# Recognition of a DUF1416 domain by a helical minibinder

The starting design was an 83-residue helical minibinder, set against the strands and loops of a DUF1416 domain-containing protein from Actinomycetes.

Target sequence: MTVSEAGSQAVVQGRVTQNGTAVPVGYARLLNSDGEFVAEVPLGEDGGFRFFAAPGNWTLRVLAPGDLRAERAVVASTGKVAEIDVAV

Starting binder: SKFEEELRKLVEEVREEAERKGLGLSEAMQLFMKRLKAKYAKYFDKELLSKYVDEAMLKNPGRTIYEIMRVLGNAVYKVMLQQ

The predicted pose of the binder on its target:
Amino acid sequence: MTVSEAGSQAVVQGRVTQNGTAVPVGYARLLNSDGEFVAEVPLGEDGGFRFFAAPGNWTLRVLAPGDLRAERAVVASTGKVAEIDVAV
Amino acid sequence: SKFEEELRKLVEEVREEAERKGLGLSEAMQLFMKRLKAKYAKYFDKELLSKYVDEAMLKNPGRTIYEIMRVLGNAVYKVMLQQ
């Protein structure tokens, strides 16, 4: 999947790190503007995550072993890739 | 239980549709959540659901997408049992 193929959708993607090192096990959660839980996916071995989402305001939440947590506000825009790196 | 059987069927239906349509992980999960919410809307307590899911995820941090779906359904069931 490429940015050009997501032209009518938005993409939210990035990586999760701890102290500069990829977190290879954990989960990324997408919450809509009402705080509703709309998706949860496992992190890739490189700490990576990717969501295809409608344009709008989202919250990205990360949970990893050791009760490591982070939340980030993300704005998804049609035809754009929101790249967000999350340190836990 | 009847709930467990219904949940298994829902997960399998989503898996089959995701494979047929070539859905990615987040798309398959969103499809599942939409259908789960359509069936069990009154039990979608945002705080309790998140709590129960987090507890399950911390116990096993390496779940696959379809294992996550089962965790989500079981969390809904736990909310149901609180009522």

The binder's helix 2 lay against target residues 36–40 and F52. Helix 3 brought D54 to the target's R29, R61 and R69. The following loop hydrogen-bonded through its backbone to target Y27, and helix 4 rested on target Y27, F37, V41 and P42.

All structures and binding changes described here are computational predictions, not observations. Each variant was made from, and compared with, the working design, the best binder up to that point.

## 1. L25A and V53L

In the model, L25A with V53L left the binder far worse at binding. Position 25 in helix 2 lost its marginal contact with target V41, while L53 in helix 3 kept target F37 and reached R29. Binder M29 also left target E40. Neither mutation was tested alone, and both were discarded.

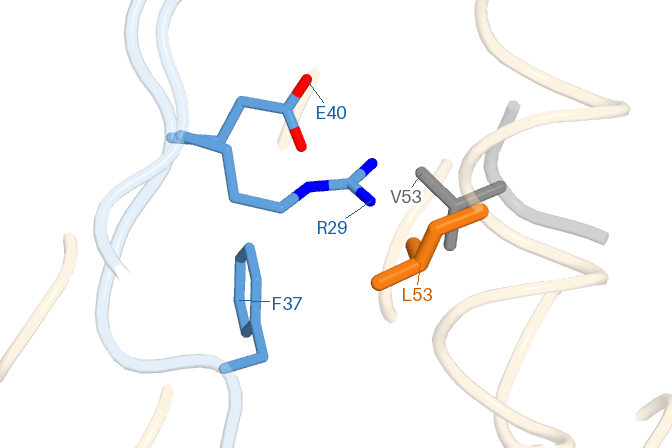
V53L beside target R29, F37 and E40, with the old side chain gray, the new one orange and target residues blue. These views use one predicted model apiece and draw its polar contacts as dashes; the text follows the consensus of the predictions, so the two can differ.

## 2. M29L

The predicted effect of M29L was to weaken binding greatly. Methionine in helix 2 had lain against target A39 and E40; leucine touched V41 instead, and binder I65 and I68 lost that residue. The branched side chain may have fitted poorly where a flexible one had served. Methionine stayed.

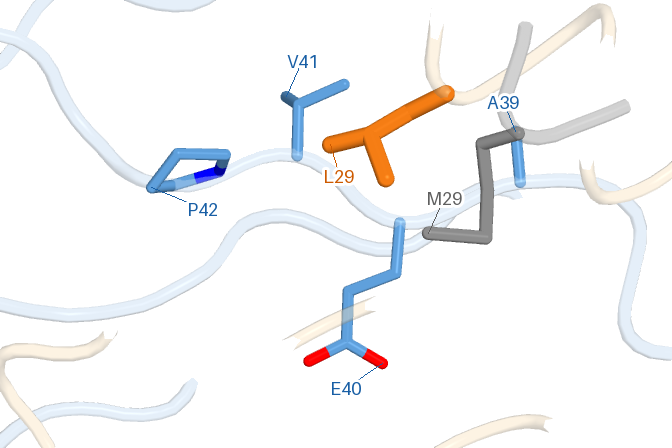
M29L with target A39, E40, V41 and P42.

## 3. L72Y

Variant L72Y was predicted to enhance affinity. Leucine in helix 4 had touched only target F37. Tyrosine kept that contact, lay against target E40 and hydrogen-bonded to both R29 and E40. A ring tipped with a hydroxyl plausibly suited this meeting of aromatic and charged surfaces. The variant became the working design.

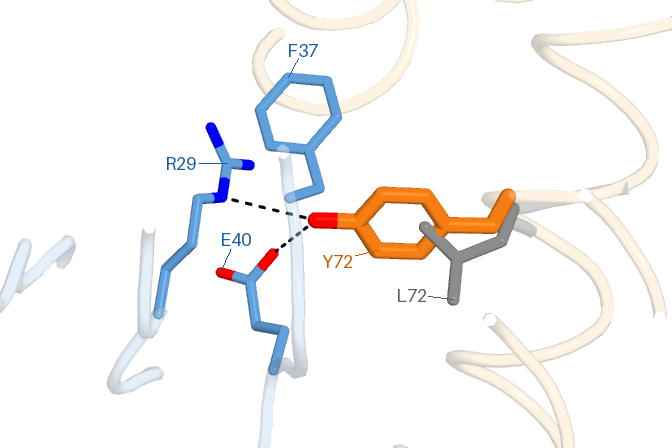
L72Y with target R29, F37 and E40.

## 4. Y72V

The Y72V form was computed to grip the target less tightly. Valine still touched target F37, but it was short and had no polar group to bond with R29 and E40, which probably explained the loss. Tyrosine was retained.

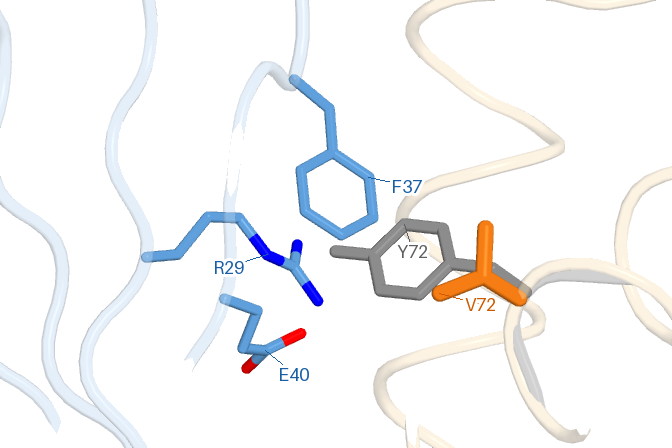
Y72V with target R29, F37 and E40.

## 5. L58I

With L58I, predicted binding deteriorated sharply. Leucine in helix 3 had rested on target L63 and D67, whereas the variant could not be placed reliably on the target. Isoleucine branches closer to the backbone and may have fitted the helix or the site less well, though no contacts could confirm this. L58 stayed.

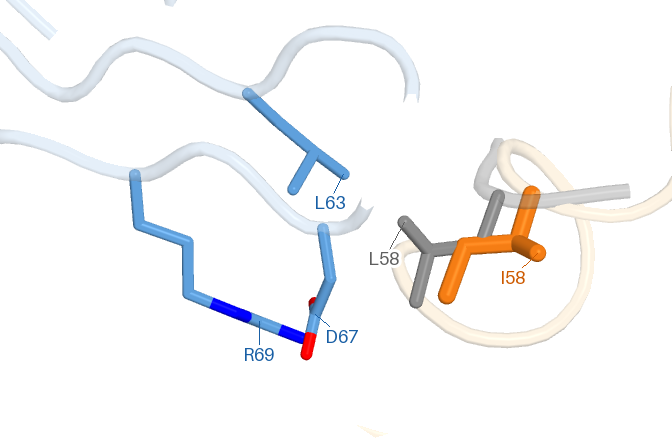
L58I laid onto the earlier design's pose, with target L63, D67 and R69.

## 6. R63L

R63L appeared to make the modelled binder better at binding. In the loop before helix 4, both residues lay against target Y27 and hydrogen-bonded to it through the backbone. Binder I68 gained target E40, but other contacts disappeared, including the salt bridge from binder D54 to target R61. The contacts did not clearly explain the gain, although leucine may have offered the ring a better nonpolar partner. R63L was carried forward.

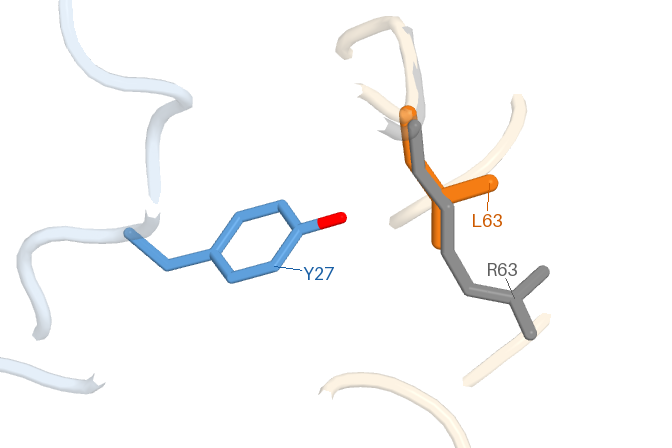
R63L with target Y27.

## 7. K34E

K34E left predicted binding essentially as it was. Neither lysine nor glutamate at this helix 2 position made lasting contact with the target, consistent with the tolerance of a charge reversal. The working design was unchanged.

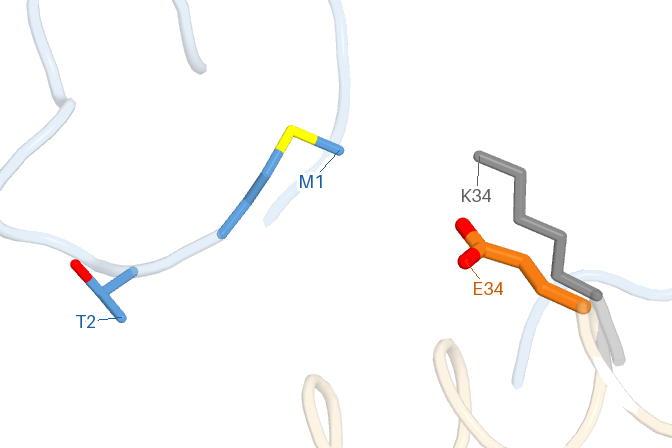
K34E with target M1 and T2.

## 8. I68G

Variant I68G was predicted to lower affinity severely. Isoleucine in helix 4 had nestled among target Y27, E40, V41 and P42; with glycine, no dependable arrangement of the complex emerged. Removing the side chain presumably emptied this site and may also have loosened the helix. Isoleucine was kept.

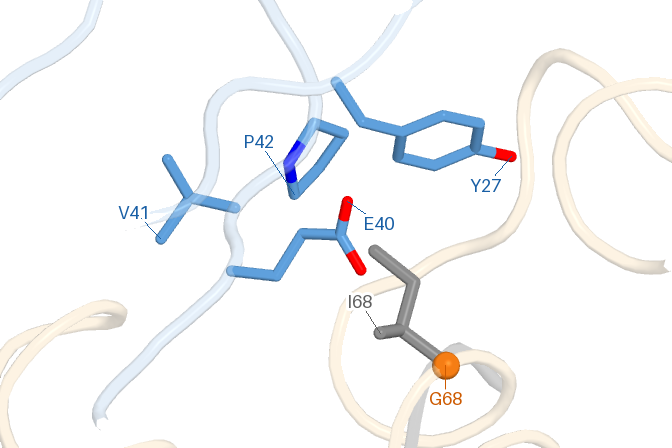
I68G with target Y27, E40, V41 and P42.

## 9. Y72R

The Y72R form gripped the target far less tightly in the calculation. Arginine kept target F37 and formed a salt bridge with E40, but it replaced tyrosine's hydrogen bond to R29 with a close approach of positive charges. That repulsion, along with packing lost elsewhere, probably outweighed the bridge. The mutation was dropped.

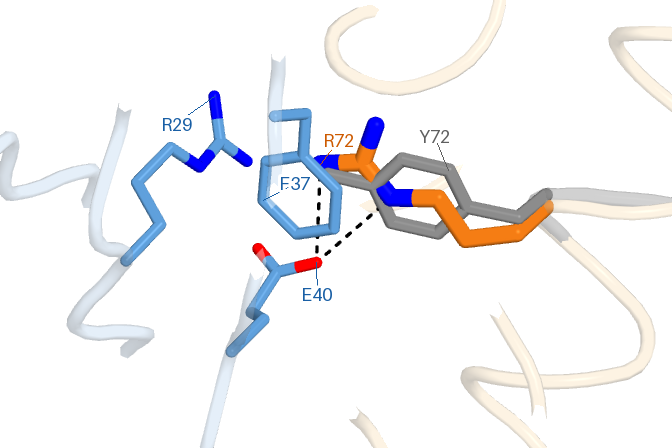
Y72R with target R29, F37 and E40.

## 10. Y72F

For Y72F, modelled binding declined. Phenylalanine preserved the packing against target F37 and E40 but lost the hydrogen bonds to R29 and E40. Since only the hydroxyl had been removed, the comparison suggested that tyrosine's polar tip contributed beyond its ring. Y72 remained.

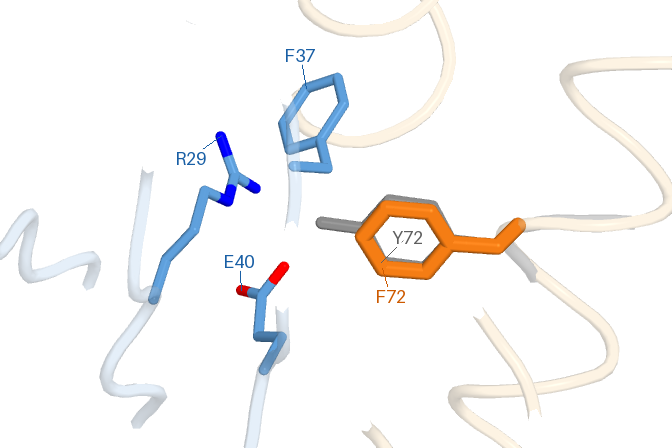
Y72F with target R29, F37 and E40.

## 11. K34E and M57L

In the model, K34E with M57L improved binding. E34 again had no steady partner. In helix 3, L57 kept methionine's contacts with target Y27 and E40 and added target L63, while binder S26 regained a hydrogen bond to the backbone of target R50. Because K34E alone had been neutral, the benefit probably came from leucine's wider nonpolar contact. Both mutations entered the working design.

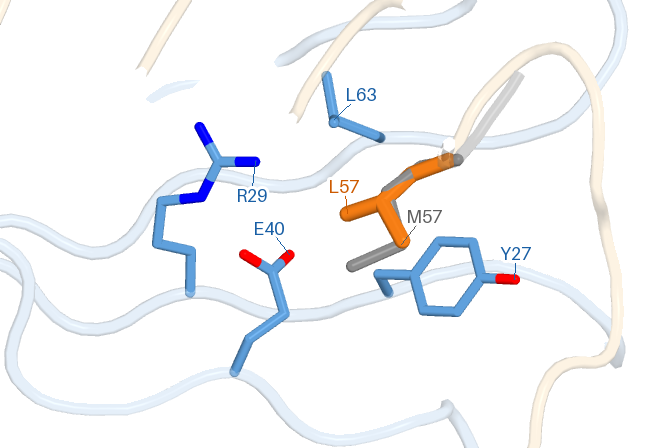
M57L with target Y27, R29, E40 and L63.

## 12. E47K

The computed effect of E47K on binding was negligible. This helix 3 position did not engage the target with either charge. Elsewhere, binder D54 recovered target R61, and binder S50 gained target F37 as M33 lost it, without evident net benefit. The mutation was not adopted.

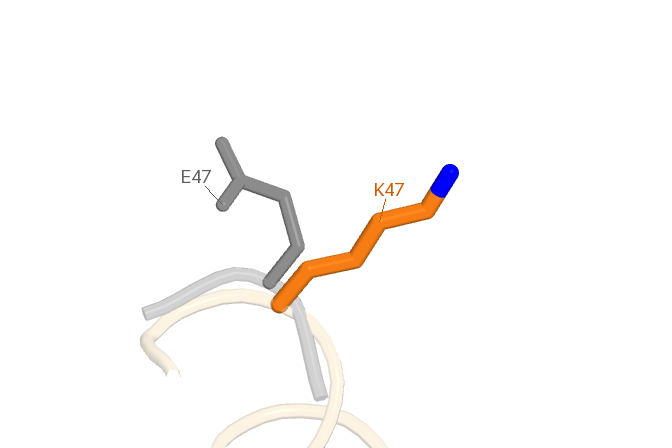
E47K, with no target residue close enough to be drawn.

## 13. D54M and L57E

The variant combining D54M and L57E was predicted to lower affinity greatly. In helix 3, D54 had formed salt bridges with target R29 and R69, and L57 had touched target Y27, E40 and L63. The variant found no reliable placement. Losing the bridges or bringing an acid near target E40 could each have been responsible. Both were rejected.

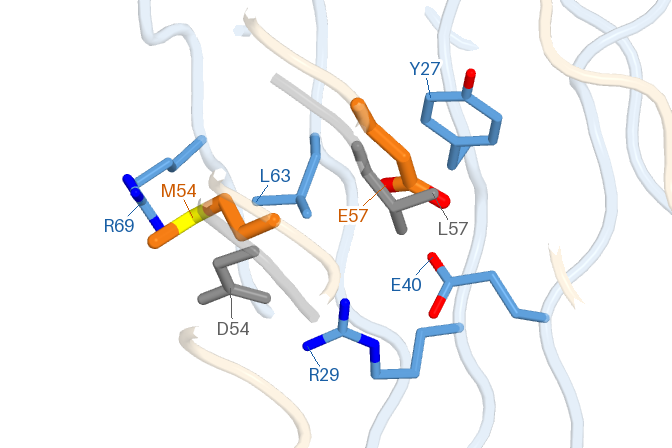
L57E and D54M laid onto the earlier design's pose, with target Y27, R29, E40, L63 and R69.

## 14. M33R and Y72R

The form carrying M33R and Y72R was expected to hold the target far less tightly. In helix 2, position 33 exchanged packing on target F37 and V38 for a hydrogen bond to the F37 backbone. R72 again paired with target E40 without bonding to R29. The binder shifted, losing contacts with target P42, R50 and F51. Y72R had already fared badly alone, so the share of M33R was uncertain. Neither was kept.

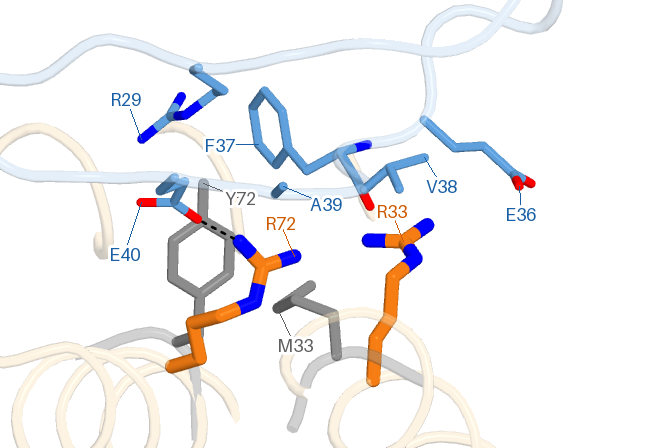
Y72R and M33R with target R29, E36, F37, V38, A39 and E40.

## 15. P61Y

With P61Y, predicted binding deteriorated. The loop proline had only grazed target V25, Y27 and P65. Tyrosine spread over target Y27, L63, A64 and P65, with hydrogen bonds involving Y27 and the A64 backbone. These richer contacts did not explain the decline; proline may have helped hold the loop in shape. It was retained.

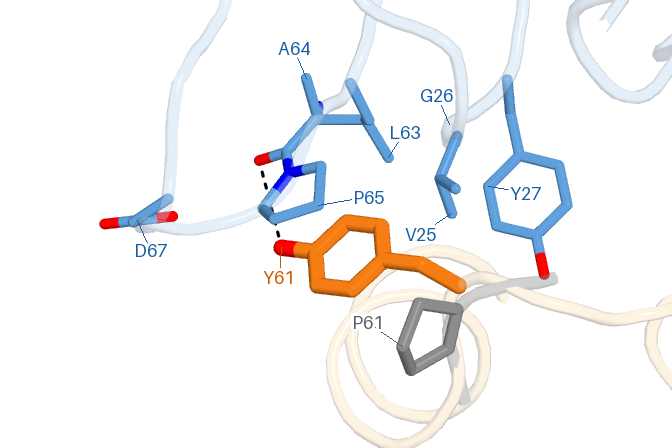
P61Y with target V25, G26, Y27, L63, A64, P65 and D67.

## 16. M29L

In the current working design, M29L left the modelled binder far worse at binding. This time leucine kept methionine's contacts with target A39 and E40. However, binder L25 lost target P42, S26 lost R50, and I68 again lost V41. Together, the two M29L variants suggested that leucine disturbed the neighbouring fit. Methionine stayed.

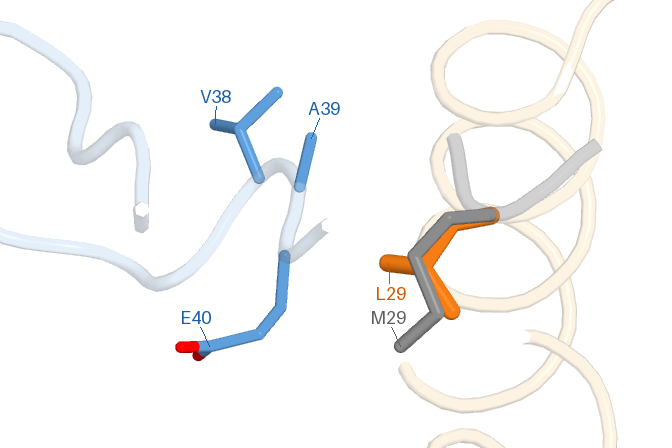
M29L with target V38, A39 and E40.

## 17. I68T

The predicted effect of I68T was to weaken binding. Threonine retained target E40 but gave up Y27, V41 and P42. It is branched like isoleucine but smaller and more polar, so this result, like that for glycine, pointed to a need for nonpolar bulk. I68 was kept.

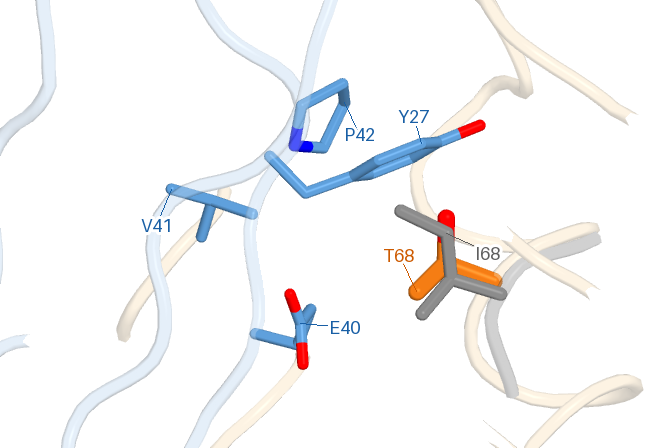
I68T with target Y27, E40, V41 and P42.

## 18. L49F

Variant L49F was predicted roughly to preserve affinity. Both side chains in helix 3 touched target F37, and the ring found no new partner. Binder K37 traded its salt bridge with target E36 for a hydrogen bond to the F37 backbone. The working design kept leucine.

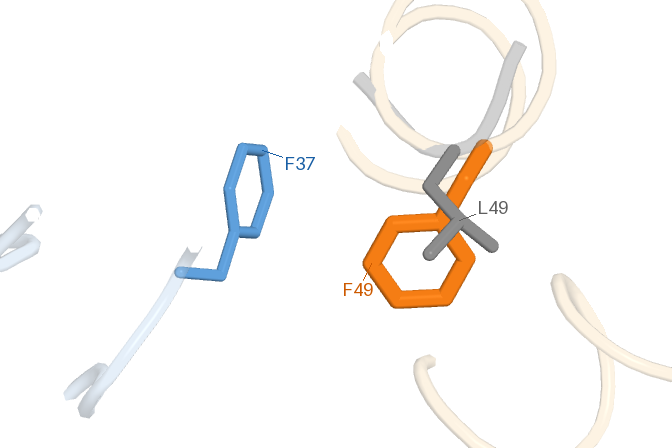
L49F with target F37.

## 19. L49F and L58R

The form with L49F and L58R was computed to grip the target far less tightly. Binder L49 and L58 had touched target F37 and D67, respectively, but the variant had no trustworthy bound position. As L49F alone had been neutral, L58R was the likelier cause. Despite the acidic D67 nearby, arginine may have lacked the required shape or been repelled by target R69. Neither mutation was adopted.

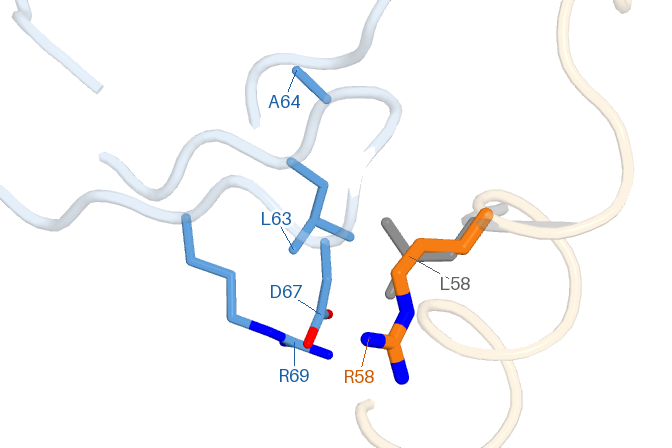
L58R laid onto the earlier design's pose, with target L63, A64, D67 and R69.

## The resulting design

The best design was variant 11, carrying K34E, M57L, R63L and L72Y. It was predicted to bind far better than the starting design, with a confidently modelled interface.

Final binder: SKFEEELRKLVEEVREEAERKGLGLSEAMQLFMERLKAKYAKYFDKELLSKYVDEALLKNPGLTIYEIMRVYGNAVYKVMLQQ

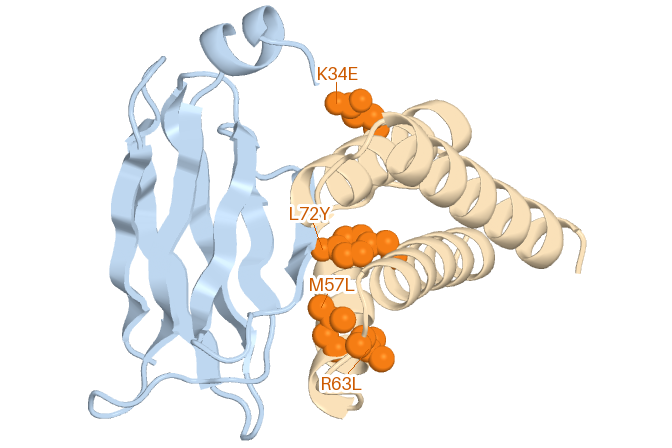
The whole final complex, with the target pale blue, the binder pale orange and side chains that differ from the start as orange spheres.

## What the target favored

The predictions favored tyrosine at binder position 72, with its ring against target F37 and its hydroxyl bonding to R29 and E40. Around target Y27, they favored nonpolar side chains: isoleucine at binder position 68, also covering target V41 and P42, and leucine at 63 and probably 57. Methionine was preferred at binder position 29, proline at 61 and leucine at 58. Binder D54, paired with target R29 and R69, and M33, against target F37 and V38, also belonged to the interface, though neither was mutated alone. Binder positions 34 and 47 tolerated charge reversal, and 49 accepted an aromatic ring.

The predictions argued against a positive charge beside target R29, a small or polar residue at binder position 68, and the seemingly conservative M29L and L58I. Added contacts alone did not ensure better predicted binding; the favored side chains matched the local shape and polarity of the target.